Scientist: Which surface of this Burkholderiaceae glutaredoxin does the minibinder cover?

The target sequence is MTKTAPLTLYGRAWCHLCDDMRAALEPLLAEFGAQLVVIDVDSDPLLEARYNELVPVLVCDGVQLCHYHLDEARVRGALAARVAGAEPAR

The starting binder is SKKKRLRLMLLFKKFLEKALKGVSPKLAEKYIRQFTLYFEHGDMSVKDFNKFLKYVAKKLGKTSEKLRKIFEKNLEKLMENFEKEVEKLAKAQ

Predicted starting complex, target first:
């Protein structure tokens, strides 16, 4: 399987910070052929308890990359690392 | 400007506080805190604030339809004066 897991954005409906992060993320997703799953933190009491004051939160492979604002360098680094790790170097 | 940004934040906050009258103090505090976090981490336009108000109504409805109706009735009562205050602030440049 050459497909990688999607990035996860923990967000809220009608959140302007979430809208901004999604817009900033879109070109990076396109560049690396990555997929995004958006999860509404208000849909699950456990997610709300964890992320209520942190939204939006971007996670890749279980690691939080950034919250409130996109950290392009960290996201680009994480996506590039996934491609490098997936190549059949051996 | 910084002064206009602060005046807008205070106008939005005061409006939200009034709209949440009749909602439990704990829920009102929750949404006022959410508003404050959103505004502090990114300037909120009038359009953004209106989206936030719709979100609060929806969330209150998941708790109780009665709470949503209280909030929306308050919004209707307050909206005309709020729109006039926002217009005044925009022209005070």
């Amino acid at each position: 399987m050459t497909k990688t897991a999607p990035l996860t954005l923990y967000g809220r409906a009608w959140c302007h910070l979430c809208d901004d992060m999604r817009a900033a993320l879109e070109p990076l997703l396109a560049e690396f052929g990555a997929q995004l799953v958006v999860i509404d933190v208000d849909s699950d009491p456990l997610l709300e308890a964890r992320y209520n004051e942190l939204v939006p939160v971007l996670v890749c492979d279980g690691v939080q990359l950034c919250h409130y604002h996109l950290d392009e360098a960290r996201v680009r680094g994480a996506l590039a690392a996934r491609v490098a790790g997936a190549e059949p170097a051996r | 400007s910084k002064k206009k940004r602060l005046r807008l934040m205070l106008l939005f906050k005061k409006f939200l506080e009034k709209a949440l009258k009749g909602v439990s103090p704990k829920l009102a505090e929750k949404y006022i805190r959410q508003f404050t976090l959103y505004f502090e981490h990114g300037d909120m336009s009038v359009k953004d604030f209106n989206k936030f108000l719709k979100y609060v109504a929806k969330k209150l409805g998941k708790t109780s339809e009665k709470l949503r109706k209280i909030f929306e009735k308050n919004l209707e009562k307050l909206m005309e004066n709020f729109e006039k205050e926002v217009e005044k602030l925009a022209k005070a440049q």

Colleague: Its second and third helices cover the target's stretch from Arg12 to Asp19, the acidic Asp42, Glu48 and Glu53, and the loop residues Tyr68 and His69. All structures and binding changes here are computed, and none is confirmed by measurement.

Scientist: What do p.Lys30Asn and p.Asp48Ser do to the binder? Lys30 forms a salt bridge with target Glu48, and Asp48 rests against target His16.

Colleague: The pair is predicted to be severely damaging. No reliable binding arrangement emerges. Lost charge pairing may contribute, but the two effects cannot be separated.

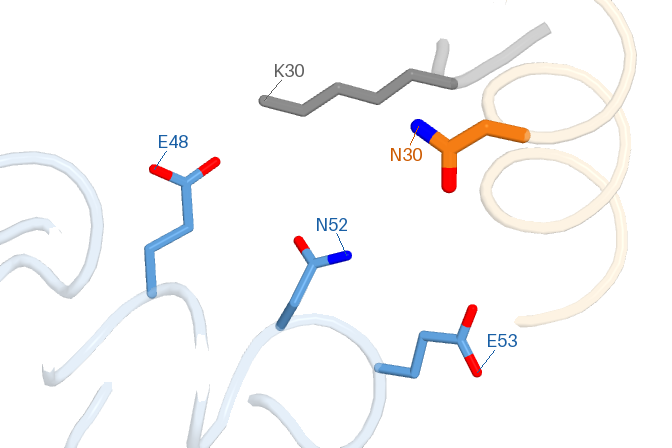
The p.Lys30Asn site with target Glu48, Asn52 and Glu53, showing the old side chain in gray, the new in orange and target residues in blue. Each close-up shows one of several predicted models, with close polar atoms joined by dashes; only those that persist from model to model count as bonds in the text.

Scientist: How about p.His41Phe with p.Asp48Tyr? His41 meets target Tyr68 and makes a backbone hydrogen bond with His69, while Asp48 touches target His16.

Colleague: This mutant is predicted to be damaging. Phe41 contacts target Leu17 instead, and Tyr48 spreads over target Trp14 through His16, hydrogen-bonding to Asp19. Binder Lys30 loses its salt bridge and Tyr55 its bond to target Asp42, so the new rings may displace useful contacts.

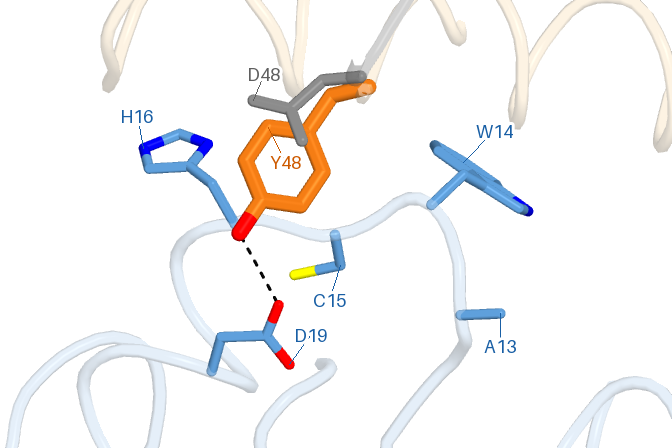
The p.Asp48Tyr site with target Ala13 through His16 and Asp19, the old binder overlaid on the new pose.

Scientist: Suppose p.Asp48Ser, at that His16 contact, accompanies p.Lys59His. Lys59 pairs with target Asp42.

Colleague: That is predicted to be very damaging, leaving the placement uncertain. Mostly neutral histidine may replace lysine poorly beside an acid, though Ser48 could equally be responsible.

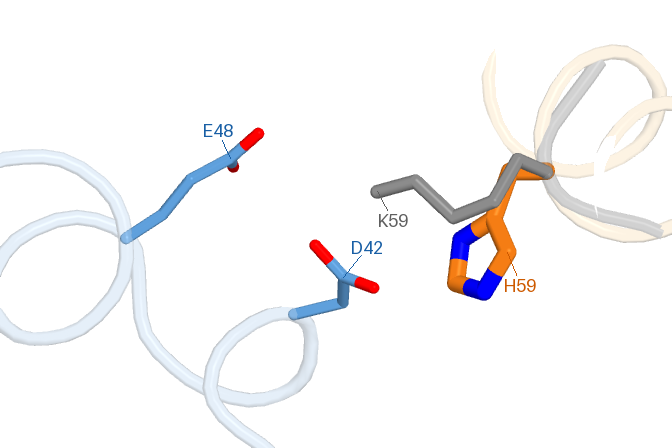
The p.Lys59His site with target Asp42 and Glu48, the mutant overlaid on the earlier pose.

Scientist: And p.Met44Val with p.Lys59Tyr? Met44 lies against target His16, and Lys59 has that salt bridge.

Colleague: Again, the combination is predicted to be strongly damaging, with no dependable complex. Valine has less reach and tyrosine no positive charge; either could matter.

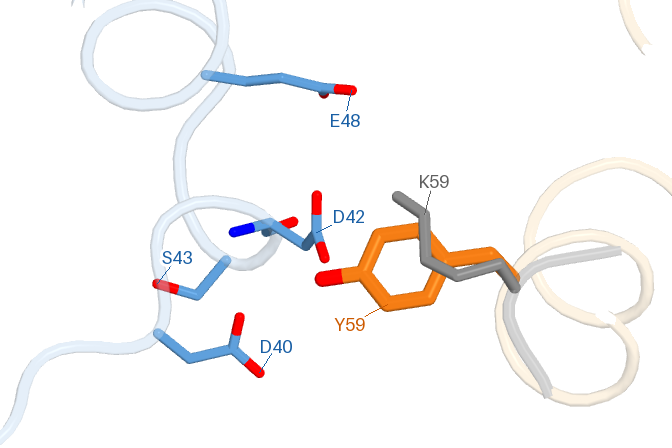
The p.Lys59Tyr site with target Asp40, Asp42, Ser43 and Glu48, the mutant overlaid on the earlier pose.

Scientist: What of p.Lys30Leu and p.Phe52Leu? Lys30 pairs with target Glu48, while Phe52 only grazes target Trp14.

Colleague: Together they are predicted to be highly damaging, and the docking is unresolved. Leucine cannot form the salt bridge, and Phe52 might support the binder's own fold.

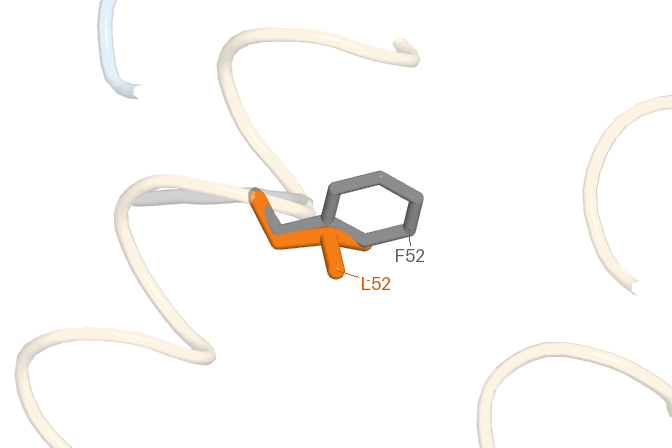
The p.Phe52Leu site overlaid on the earlier pose, with no target residue near enough to draw.

Scientist: What does p.Lys58His do? Lys58 has no lasting target contact.

Colleague: It is predicted to be advantageous and becomes the working design. His58 and binder Lys54 now touch target Trp14. Covering that large ring plausibly outweighs the loss of binder Tyr38's backbone bond with target His16 and Tyr55's contacts with target Asp42.

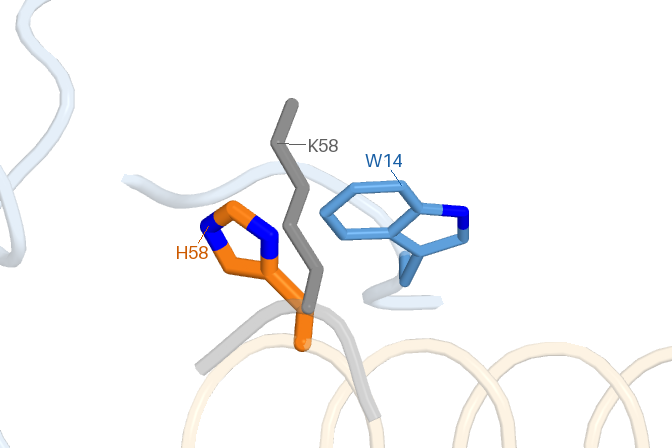
The p.Lys58His site with target Trp14.

Scientist: On that background, consider p.Gln34Leu and p.Lys51Arg. Gln34 hydrogen-bonds to target Asn52; Lys51 touches target Trp14 and Cys15 and pairs with Asp19.

Colleague: This pair is predicted to be advantageous, so both join the working design. Leu34 only brushes the target. Arg51 keeps the Trp14 and Asp19 contacts and hydrogen-bonds to the backbone of target Ala13 and Trp14. Binder Tyr38 and Tyr55 regain their lost bonds, while Lys54 leaves Trp14. Arginine's branched tip may suit this loop, but neither mutation is isolated.

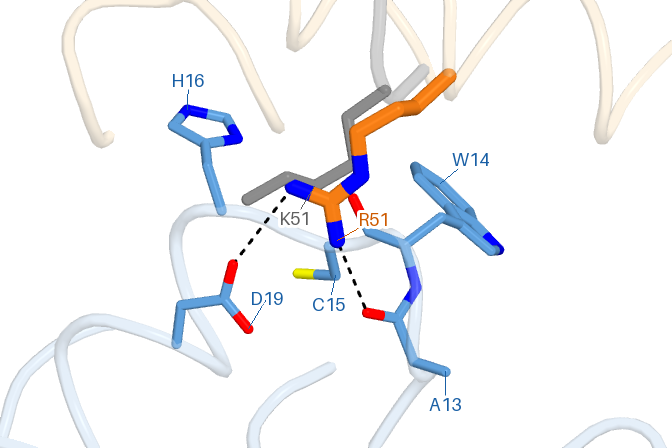
The p.Lys51Arg site with target Ala13 through His16 and Asp19.

Scientist: What about p.Arg33Glu with p.Gly42Ala? Arg33 pairs with target Glu53, and Gly42 makes a backbone hydrogen bond with target His16.

Colleague: The mutant is predicted to be severely damaging and has no trustworthy placement. Glu33 could repel target Glu53, and even alanine's methyl might crowd the approach to His16.

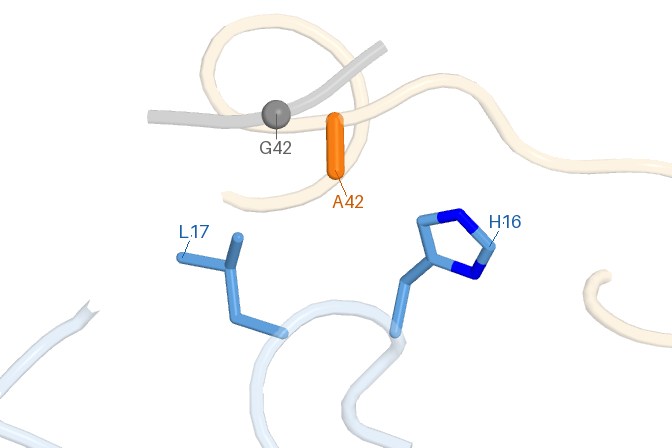
The p.Gly42Ala site with target His16 and Leu17.

Scientist: And p.Lys59Arg alone? Lys59 now forms salt bridges with target Asp42 and Glu48.

Colleague: It is predicted to be tolerated, with little change, and is not adopted. Arg59 lies against Asp42 without either bridge. Positive charge near the acids may be enough.

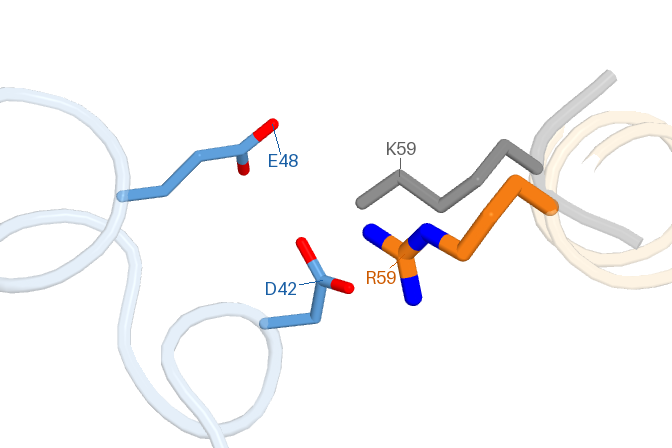
The p.Lys59Arg site with target Asp42 and Glu48.

Scientist: Take p.Lys30Arg with p.Tyr55Pro. Lys30 pairs with target Glu48; Tyr55 hydrogen-bonds to target Arg12 and Asp42 and touches Trp14.

Colleague: These are predicted to be very damaging together. Arg30 keeps the bridge, but Pro55 retains only the Trp14 contact, and binder Lys59 sits near the like charge of target Arg12. Proline is the likelier cause, since it removes tyrosine's bonds and can distort a helix.

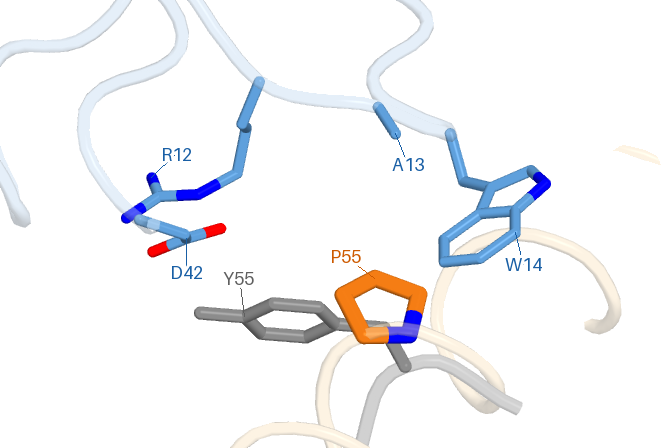
The p.Tyr55Pro site with target Arg12, Ala13, Trp14 and Asp42.

Scientist: What if p.Tyr55His replaces that same tyrosine, alongside p.Leu34Gln? Leu34 skims target Arg12, Asn52 and Glu53.

Colleague: That too is predicted to be strongly damaging. Gln34 recovers its bond to target Asn52 and touches Trp14. His55 bonds to Trp14 but misses Arg12 and Asp42, suggesting that tyrosine's reach matters, although the reversion may contribute.

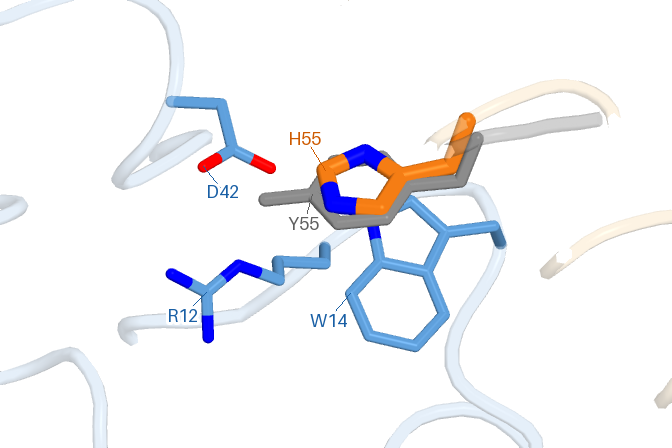
The p.Tyr55His site with target Arg12, Trp14 and Asp42.

Scientist: How do p.Gly42Leu and p.Phe52Val fare? Gly42 has its backbone bond with target His16, and Phe52 now rests against target Trp14.

Colleague: They are predicted to be highly damaging, with no credible bound arrangement. Leucine may crowd His16, and valine offers less surface than phenylalanine. The blame cannot be divided.

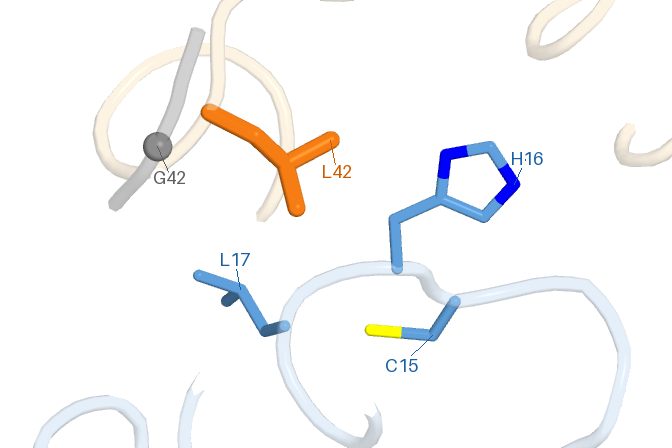
The p.Gly42Leu site with target Cys15, His16 and Leu17.

Scientist: What about p.Tyr38His? Tyr38 hydrogen-bonds to target Arg12, touches Trp14, Cys15 and Val55, and has a backbone bond with His16.

Colleague: This is predicted to be tolerated, leaving the working design unchanged. His38 loses Arg12 but keeps the rest and adds target Leu17, so a smaller ring apparently fills the site adequately.

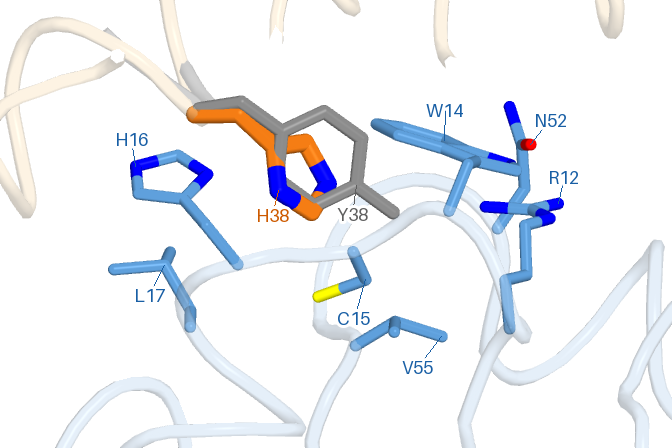
The p.Tyr38His site with target Arg12, Trp14 through Leu17, Asn52 and Val55.

Scientist: And p.Asn50Leu, where asparagine makes no persistent target contact?

Colleague: The swap is predicted to be tolerated and is not kept. Leucine also stays clear of the target, which probably explains the negligible effect.

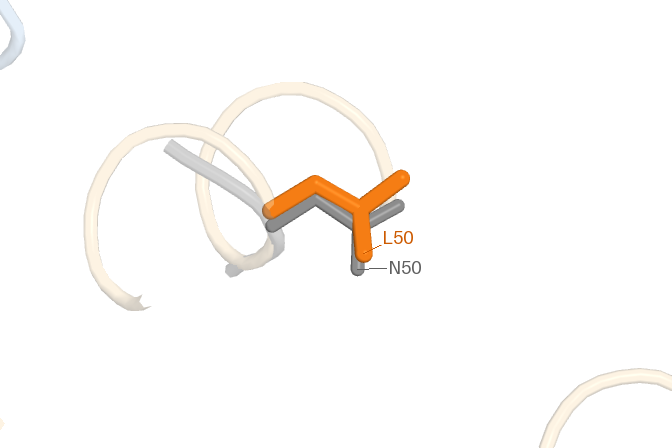
The p.Asn50Leu site, with no target residue near enough to draw.

Scientist: Consider p.Tyr38Trp with p.Lys59Ile. Tyr38 sits against the target's Trp14 and Cys15, and Lys59 bridges target Asp42 and Glu48.

Colleague: The combination is predicted to be severely damaging. Trp38 touches target Trp14 through His16 but misses Arg12 and Val55, and binder Gly42 and Met44 lose His16. Ile59 touches target Asp42 without a charge. Excess bulk, lost charge or both could explain it.

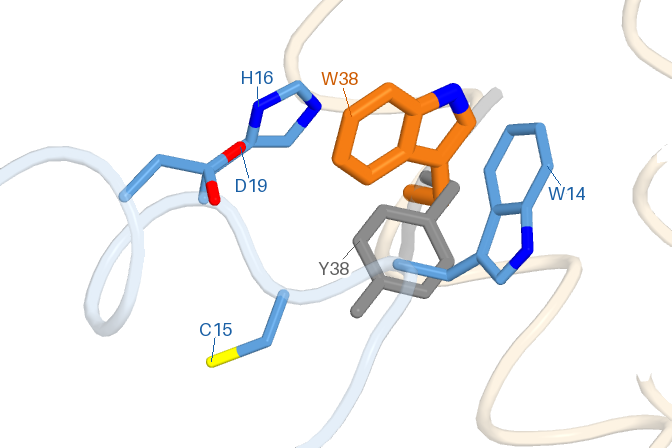
The p.Tyr38Trp site with target Trp14, Cys15, His16 and Asp19, the old binder overlaid on the new pose.

Scientist: What of p.Asp43Gly with p.Lys59Arg? Asp43 has a backbone bond with target His16, and Lys59 pairs with those two acids.

Colleague: This mutant is predicted to be advantageous, and both mutations are kept. Gly43 preserves the bond, though binder Tyr38 and Gly42 lose theirs with His16. Arg59 touches target Asp42 and pairs with Glu48. Since Arg59 alone changes little, Gly43 seems to matter, alone or with it. The contacts do not explain the gain.

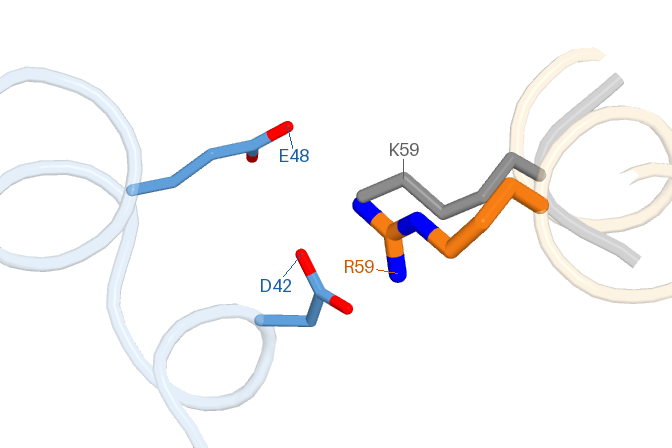
The p.Lys59Arg site with target Asp42 and Glu48.

Scientist: Which design comes out best overall?

Colleague: That one, carrying p.Gln34Leu, p.Asp43Gly, p.Lys51Arg, p.Lys58His and p.Lys59Arg. Its interface is modelled with confidence, and it is predicted to bind far better than the start.

Its sequence is SKKKRLRLMLLFKKFLEKALKGVSPKLAEKYIRLFTLYFEHGGMSVKDFNRFLKYVAHRLGKTSEKLRKIFEKNLEKLMENFEKEVEKLAKAQ

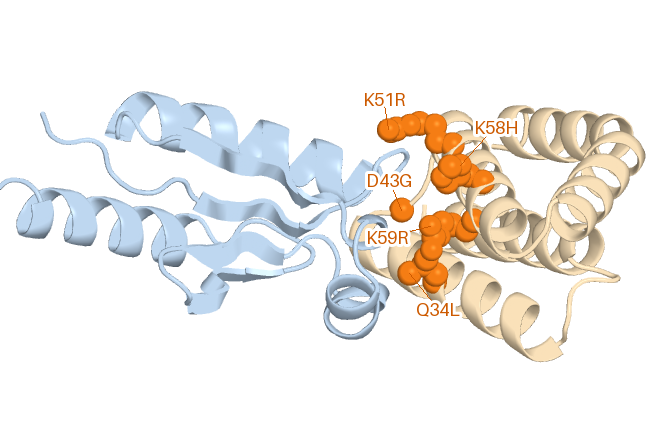
The final complex, with the target pale blue, the binder pale orange and the changed side chains as orange spheres.

Scientist: So what does this target want from a binder?

Colleague: The predictions favor positive side chains at binder positions 30, 33, 51 and 59, facing target Glu48, Glu53 and Asp19. They favor surrounding target Trp14 with Arg51, His58 and Tyr55, whose reach also spans target Arg12 and Asp42. Position 38 accepts tyrosine or histidine. Binder Leu37 covers target Glu53, His41 meets target Tyr68 and His69, and Gly43, Met44 and Asp48 sit around target His16.

They disfavor removing those positive charges, shortening Tyr55, shrinking Phe52, replacing Asp48 or His41, and enlarging Gly42 or Tyr38. Each of those warnings comes from paired mutations, so the individual causes remain inferences.